# Editing a nanobody against PTS system transporter subunit IIB

The target is PTS system transporter subunit IIB: MNKKIVAVCESERSLNSLKMAANDLGFDLVYEIQENDNIKNELSIYDIEDASIVLFVTSDSIESIEKIDRFIDREFYEVDPKYIIEDAKSIVSEILIDLN

The starting binder is a nanobody, numbered sequentially along its chain: QVQLQESGGGLVQPGGSLRLSCAASGFTFSDYGMSWVRQAPGEGREWVSSIFSIGSKTYYADSVKGRFTIARDNVKNTLYLLMDSLKSDDTAVYYCARGIVFRFSTNGPYWGQGTQVTVSS

This is the structural model for those sequences.
Amino acid sequence: MNKKIVAVCESERSLNSLKMAANDLGFDLVYEIQENDNIKNELSIYDIEDASIVLFVTSDSIESIEKIDRFIDREFYEVDPKYIIEDAKSIVSEILIDLN
Amino acid sequence: QVQLQESGGGLVQPGGSLRLSCAASGFTFSDYGMSWVRQAPGEGREWVSSIFSIGSKTYYADSVKGRFTIARDNVKNTLYLLMDSLKSDDTAVYYCARGIVFRFSTNGPYWGQGTQVTVSS
Repeated sequence: MNKKIVAVCESERSLNSLKMAANDLGFDLVYEIQENDNIKNELSIYDIEDASIVLFVTSDSIESIEKIDRFIDREFYEVDPKYIIEDAKSIVSEILIDLN
Repeated sequence: QVQLQESGGGLVQPGGSLRLSCAASGFTFSDYGMSWVRQAPGEGREWVSSIFSIGSKTYYADSVKGRFTIARDNVKNTLYLLMDSLKSDDTAVYYCARGIVFRFSTNGPYWGQGTQVTVSS
């Protein structure tokens, strides 16, 4: 069974980097994009509950994330989008190791 | 169970140096990436630096890049932050945390008591 990562991204650029990492590492990725207080491709509660981890790829603090209460009981990671754009594969691999 | 204990803070003049340490216990240190986070009076927590579990990659906030060096010793289960060219804006309580590229989570953070760094002329 594949690990599932749900991601909240602030841009298509960082999302595309995660998609490439998902293909290379073989994990399932479900995602939404939040731009200017709008949510595109909003994650369902089932996606969030089924996820192995939640990943916020945003420059702003988590307090600015729309509908953050969906994640209140989830362990999550925050990563600056520039690092995901640079090398998503290495960062996600390390995060997955940290989870065991 | 997870315990992180920071030390090495103090009072230093601008341009000075300090070395912070974080002693880890209660988990297999070499399995986890680690981070430093700081909090200045009246401000939220600011991520400072992260290091991979085996030390292969390091990351720094723009505000400290070129001045701070994160390091780890997986034999001694200790995380380090070497701070050079300190500025008054670096005044804060510094915390180590388990995990890489990390902002502090309220639901289950593994972080220590902090160590005060004060940079004053």

All structures and binding outcomes here are computed predictions, not measurements.

## Candidate 1: p.Gly33Asn

Carrying p.Gly33Asn, the binder is predicted to attach to the target less firmly than the starting design. Gly33, in CDR1, makes a backbone hydrogen bond to target Asp98, whereas the asparagine version has no reliable modelled position on the target. There may be too little room for this larger side chain. The starting design remains the running best.

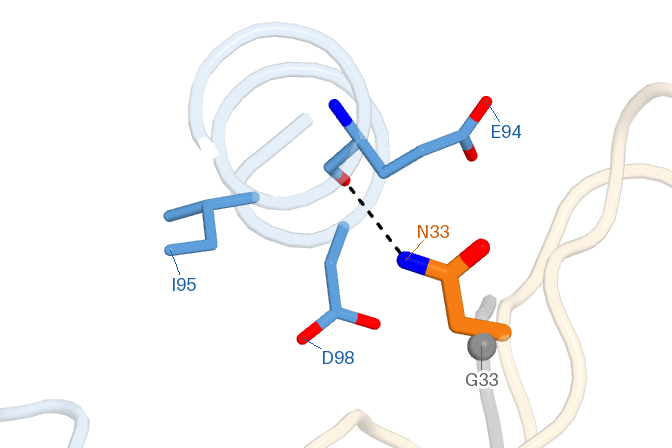
The p.Gly33Asn edit, with the old residue in gray, the new side chain in orange, and target Glu94, Ile95 and Asp98 in blue. Here and below, any dashes link polar atoms that lie close in one sampled model; the text goes by what most predictions agree on, which may be fewer bonds.

## Candidate 2: p.Tyr32Arg, p.Phe104Gly and p.Asn107Ser

The combination of p.Tyr32Arg, p.Phe104Gly and p.Asn107Ser helps predicted binding. In CDR1, Tyr32 lies against target Asp98 and hydrogen bonds to Asn100; Arg32 instead bonds to the backbone of target Ile97 and Asn100. In CDR3, Phe104 only grazes target Glu78, but Gly104 pairs with it backbone to backbone, perhaps because losing the ring lets the chains approach. Ser107 rests on target Tyr77, where Asn107 had no lasting contact.

The binder also shifts. Its Ile54 meets target Ile97, its Ile100 backbone bonds to target Asp98, and its Phe102 replaces Val101 against target Val79. No single edit can claim the gain, and all three enter the running best.

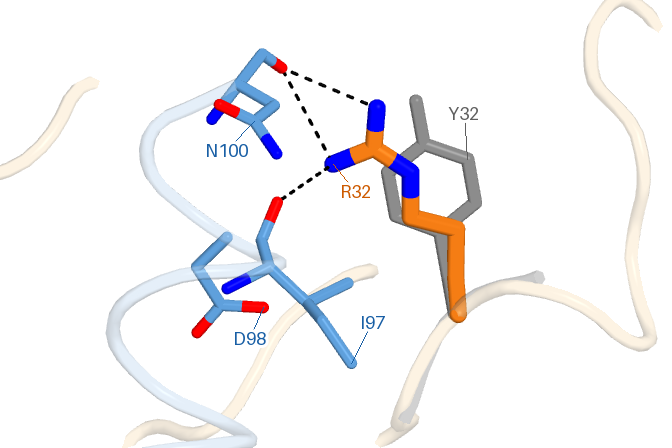
The p.Tyr32Arg edit near target Ile97, Asp98 and Asn100, with the old binder laid onto the new pose.

## Candidate 3: p.Phe52Tyr, p.Ser53Lys and p.Phe102Trp

What p.Phe52Tyr, p.Ser53Lys and p.Phe102Trp do to predicted binding is weaken it greatly. In the running best, Phe52 of CDR2 covers target Ser90, Ile91 and Glu94, while its neighbour Ser53 hydrogen bonds to that glutamate. Binder Phe102 sits on a hydrophobic patch of target Val79, Tyr83 and Ile91. Every replacement is larger, so crowding is plausible, but the modelled complex is too uncertain to confirm it. The edits are dropped.

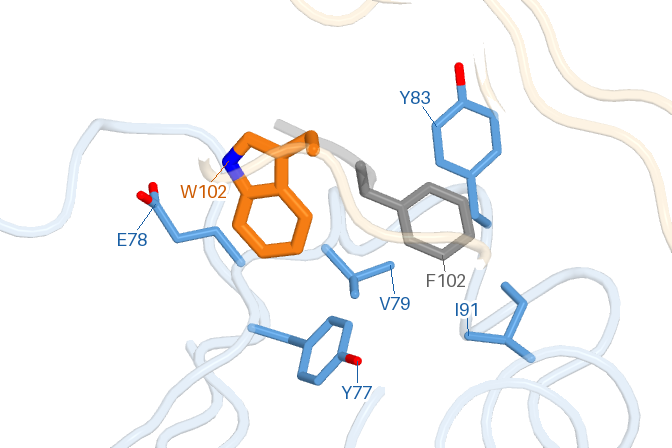
The p.Phe102Trp edit near target Val79, Tyr83 and Ile91, with the candidate laid onto the earlier design's pose.

## Candidate 4: p.Ser53Gly, p.Ile54Ala and p.Tyr59Phe

Carrying p.Ser53Gly, p.Ile54Ala and p.Tyr59Phe, the binder is expected to attach far less firmly. Each edit trims a CDR2 residue that touches the target: Ser53 bonds to target Glu94, Ile54 leans on target Ile97, and Tyr59 lies against target Tyr83 and Ile91. No dependable arrangement emerges for the trimmed binder. Lost hydroxyl groups and lost nonpolar surface could both contribute, and the running best stands.

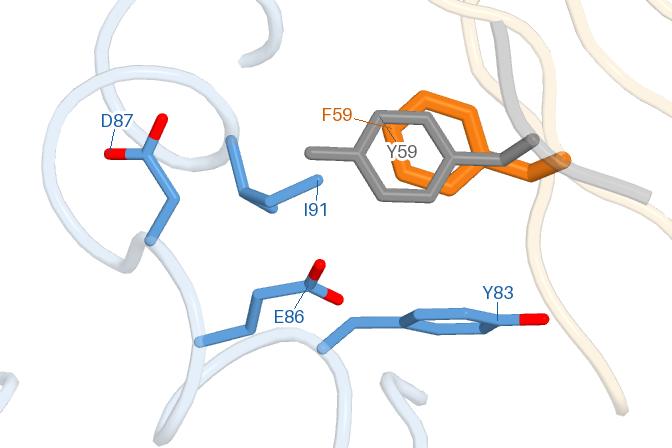
The p.Tyr59Phe edit beside target Tyr83, Glu86, Asp87 and Ile91.

## Candidate 5: p.Gly55Arg

The p.Gly55Arg change helps modelled binding. Neither glycine nor arginine at this CDR2 position keeps a steady hold on the target, so contacts do not explain the gain. A positive charge may suit the acidic surface around target Asp87 and Glu94 from a distance. Arg55 joins the running best.

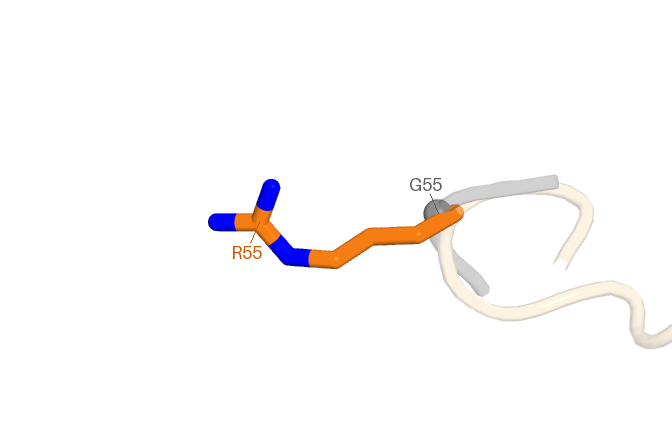
The p.Gly55Arg edit, with no target residue close enough to be drawn.

## Candidate 6: p.Phe102Leu and p.Ser107Ala

What p.Phe102Leu and p.Ser107Ala do to predicted binding is leave it about as is. In CDR3, Leu102 keeps the phenylalanine's contacts with target Val79 and Ile91 but misses Tyr83. Binder Ala107 still rests on target Tyr77, without the hydrogen bond that Ser107 now makes to target Glu75. The retained nonpolar contacts may be enough to compensate. With no clear gain, neither edit is kept.

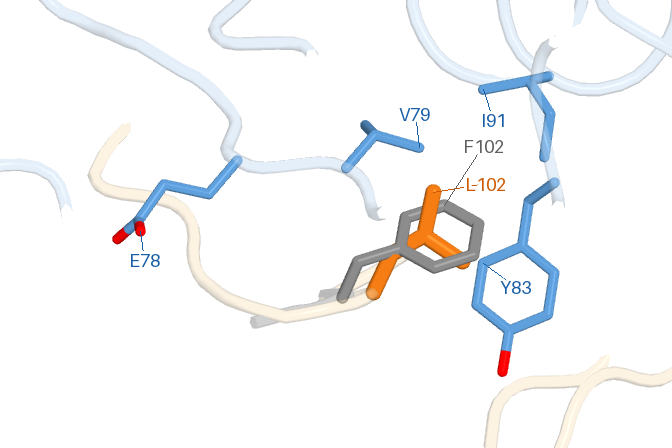
The p.Phe102Leu edit among target Glu78, Val79, Tyr83 and Ile91.

## Candidate 7: p.Arg32Tyr and p.Lys57Leu

With p.Arg32Tyr and p.Lys57Leu, the binder is predicted to hold the target less firmly. The restored Tyr32 only brushes target Glu94, giving up the arginine's bonds to the backbone of target Ile97 and Asn100. In CDR2, Leu57 loses the lysine's salt bridge to target Asp87, although binder Arg55 gains a hydrogen bond to target Ser90. This pair alone cannot show which loss matters, and the running best is unchanged.

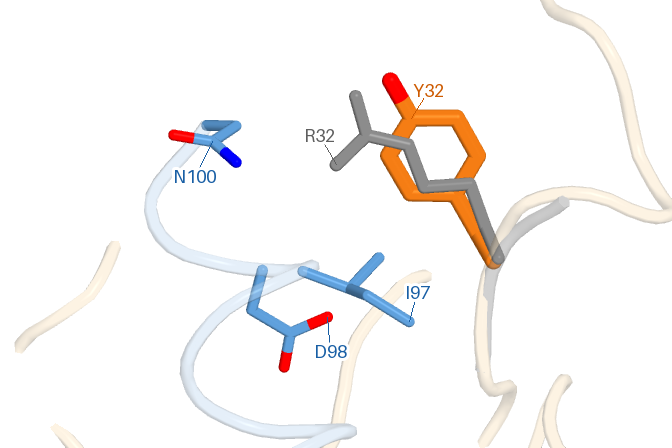
The p.Arg32Tyr edit beside target Ile97, Asp98 and Asn100.

## Candidate 8: p.Gly33Ala and p.Ile100Val

The paired p.Gly33Ala and p.Ile100Val change helps computed binding. The backbone of binder residue 33 by now bonds to target Glu94, and alanine keeps that bond while adding packing against the same residue. In CDR3, Val100 preserves the isoleucine's contacts with target Glu94 and Ile95 and its backbone bond to Asp98, and also settles against target Tyr77 and Asp98.

Adding a carbon at one site and removing one at the other may improve the fit against the target's helix. Both edits pass into the running best.

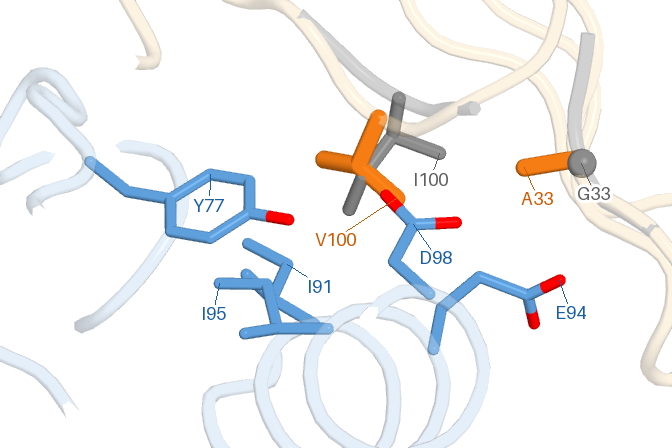
The p.Ile100Val and p.Gly33Ala edits with target Tyr77, Ile91, Glu94, Ile95 and Asp98.

## Candidate 9: p.Val100Ile and p.Ser107Asn

What p.Val100Ile and p.Ser107Asn do to modelled binding is weaken it. Both restore starting residues in CDR3. Ile100 touches the same target residues as valine, while Asn107 keeps the serine's packing and hydrogen bond with target Tyr77 and also reaches Leu99. The contacts do not account for the decline, a reminder that touching more need not mean fitting better. The running best keeps Val100 and Ser107.

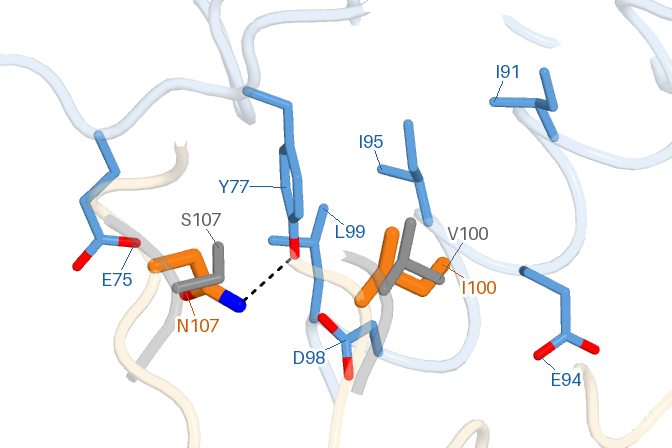
The p.Val100Ile and p.Ser107Asn edits with target residues including Tyr77, Glu94, Ile95, Asp98 and Leu99.

## Candidate 10: p.Ala33Ser and p.Phe52Leu

Carrying p.Ala33Ser and p.Phe52Leu, the binder is expected to attach less firmly. Ser33 offers target Glu94 a side-chain hydrogen bond in place of alanine's backbone bond and packing. Binder Leu52 still meets target Ser90 and Glu94 but, unlike the aromatic ring, misses Ile91.

Elsewhere in the binder, Arg32 loses its bonds to the target backbone and Ser53 loses its backbone bond to target Glu94, while Lys57 gains a salt bridge to target Glu86. The edits seem to loosen CDR1 and CDR2 together, and neither is kept.

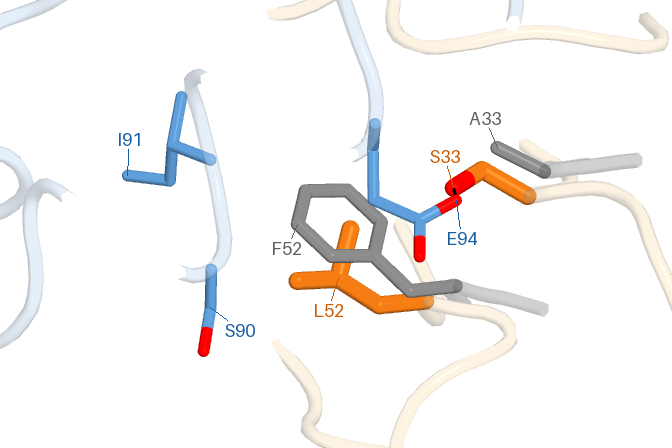
The p.Phe52Leu and p.Ala33Ser edits beside target Ser90, Ile91 and Glu94.

## Candidate 11: p.Arg32Gly and p.Val100Glu

The p.Arg32Gly and p.Val100Glu change hurts predicted binding severely. Binder Gly32 has no side chain to bond to the backbone of target Ile97 and Asn100. Binder Glu100 bonds to the backbone of target Ile95 but loses valine's contacts with Asp98, and its negative charge probably sits poorly among nonpolar and acidic neighbours.

The binder shifts, and its Phe102 leaves target Val79, Tyr83 and Ile91. New contacts, including a salt bridge from binder Arg103 to target Glu75, apparently cannot compensate. The running best stands.

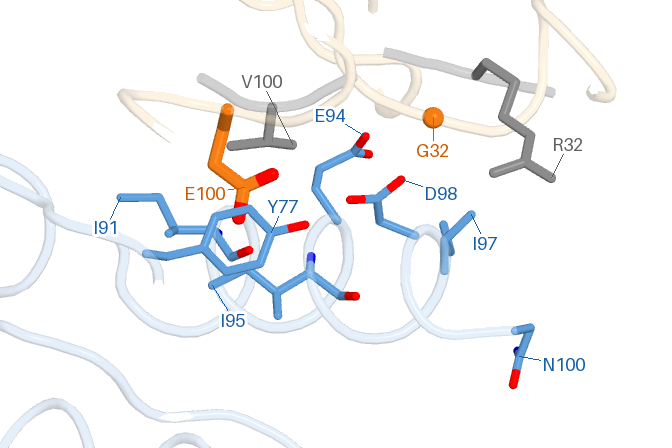
The p.Val100Glu and p.Arg32Gly edits with target residues including Glu94, Ile95, Ile97, Asp98 and Asn100.

## Candidate 12: p.Ile54Phe and p.Phe102Thr

What p.Ile54Phe and p.Phe102Thr do to computed binding is weaken it sharply. Binder Ile54 touches target Ile97 and bonds through its backbone to Glu94, while binder Phe102 covers the hydrophobic patch. The edited binder cannot be placed with confidence. A ring may be too bulky at position 54, or threonine too small and polar at 102. Both edits are discarded.

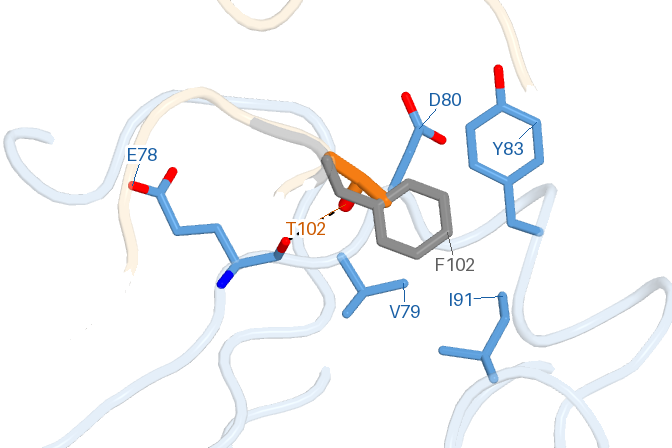
The p.Phe102Thr edit near target Glu78, Val79, Asp80, Tyr83 and Ile91.

## Candidate 13: p.Phe52Asp and p.Phe102Val

With p.Phe52Asp and p.Phe102Val, the binder is predicted to attach much less firmly. Both original rings lie against target Ile91, and without them no trustworthy complex emerges. Aspartate would bring a negative charge near target Glu94, and valine may be too short to span target Val79 and Ile91 as leucine can. The running best keeps both phenylalanines.

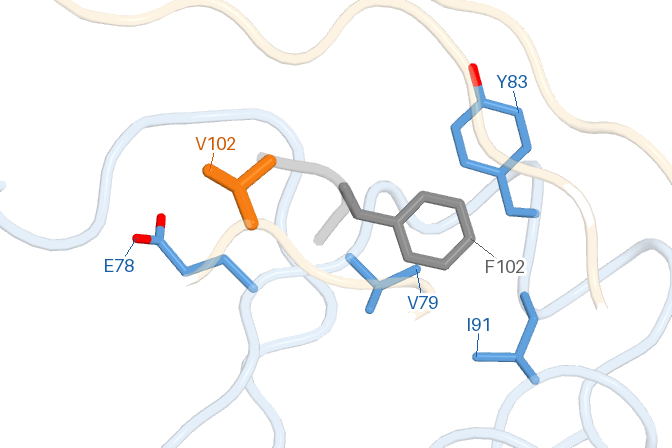
The p.Phe102Val edit near target Glu78, Val79, Tyr83 and Ile91, with the candidate laid onto the earlier design's pose.

## Candidate 14: p.Val100Leu and p.Gly104Arg

The p.Val100Leu and p.Gly104Arg change hurts modelled binding greatly. Binder Leu100 keeps the backbone bond to target Asp98 but loses valine's packing against that residue and Tyr77. Binder Arg104 preserves glycine's backbone pairing, touches target Ile62 and forms salt bridges with target Glu63 and Glu78.

These contacts look attractive and do not explain so large a drop. Leucine's shape may fit poorly, or the loop may need glycine's flexibility. Neither edit is carried forward.

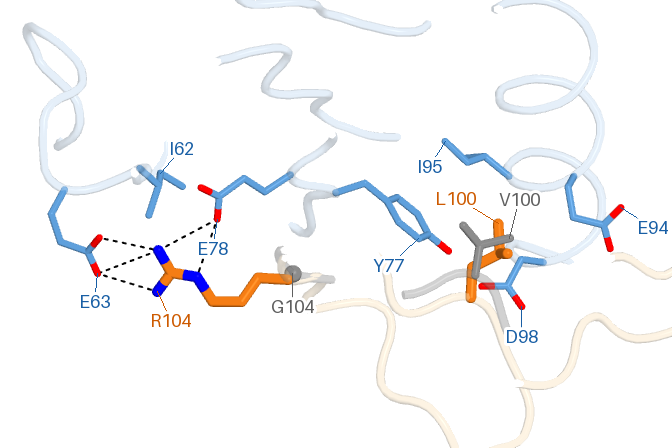
The p.Val100Leu and p.Gly104Arg edits with target residues including Ile62, Glu63, Tyr77, Glu78 and Asp98.

## Candidate 15: p.Asp31Glu and p.Lys57Leu

What p.Asp31Glu and p.Lys57Leu do to predicted binding is strengthen it. In CDR1, residue 31 only skims target Ile97 before and after. Binder Leu57 again gives up the salt bridge to target Asp87, and binder Arg55 again gains a hydrogen bond to target Ser90.

The contacts leave the gain largely unexplained. However, p.Lys57Leu also appears in candidate 7, which suggests that losing Arg32 is the likelier problem there. Glu31 and Leu57 enter the running best.

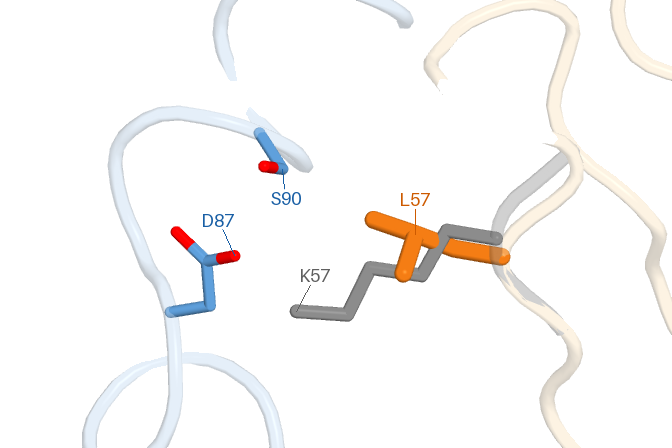
The p.Lys57Leu edit beside target Asp87 and Ser90.

## Candidate 16: p.Ser53Thr, p.Gly104Lys and p.Thr106Ser

Carrying p.Ser53Thr, p.Gly104Lys and p.Thr106Ser, the binder is expected to attach far less firmly. Thr53 keeps serine's bonds to target Glu94 and adds packing. In CDR3, however, Lys104 loses the backbone pairing with target Glu78, and Ser106 loses threonine's hydrogen bonds and packing with target Phe76.

Binder Ala33, Val100 and Arg103 also shed contacts, and binder Lys65 comes near the like charge of target Lys82. CDR3 peeling away from the target's strand is a plausible cause, though no edit is isolated. The running best is unchanged.

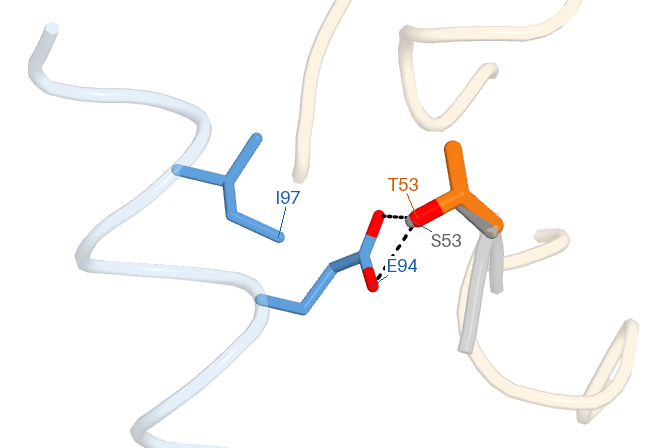
The p.Ser53Thr edit beside target Glu94 and Ile97.

## The final design

The best design overall is candidate 15: QVQLQESGGGLVQPGGSLRLSCAASGFTFSERAMSWVRQAPGEGREWVSSIFSIRSLTYYADSVKGRFTIARDNVKNTLYLLMDSLKSDDTAVYYCARGVVFRGSTSGPYWGQGTQVTVSS

It carries p.Asp31Glu, p.Tyr32Arg, p.Gly33Ala, p.Gly55Arg, p.Lys57Leu, p.Ile100Val, p.Phe104Gly and p.Asn107Ser. Its predicted binding is far better than the starting design's, and its interface is modelled with confidence.

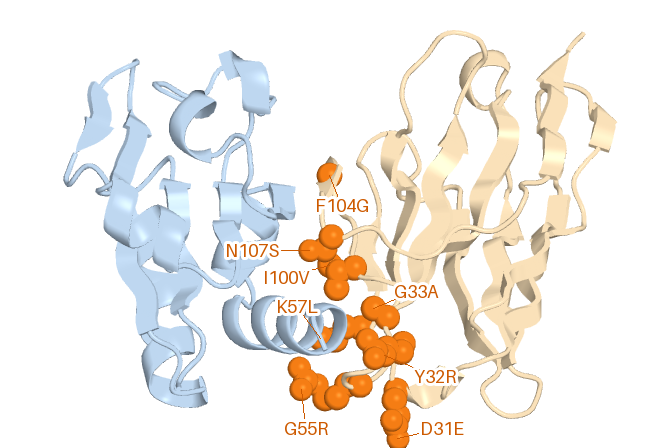
The whole final complex, with the target in pale blue, the binder in pale orange and the side chains that differ from the start as orange spheres.

## What this target wants from a binder

Along the target's last helix, the predictions favor small, closely fitting binder residues: Ala33 and Ser53 at target Glu94, and Val100 against target Glu94, Ile95 and Asp98. They also favor a long hydrogen bond donor, Arg32, reaching the backbone at the target's end. Binder Arg55 is the only improvement isolated by a single edit, and in the final design it engages target Asp87 and Ser90.

Over target Val79, Tyr83 and Ile91, the favored designs place the aromatic side chains of binder Trp47, Phe52, Tyr59 and Phe102, with leucine apparently tolerated at 102. Along the target strand from Phe76 to Glu78, they pair backbones through binder Arg103, Gly104 and Thr106, with a small residue at 107 against target Tyr77.

The predictions argue against asparagine at binder position 33. Less certainly, since these edits come in groups, they disfavor acidic residues at 52 or 100, short side chains at 102, bulk at 104 and the loss of Arg32 or Ser53. Added contacts, even salt bridges, do not guarantee better predicted binding.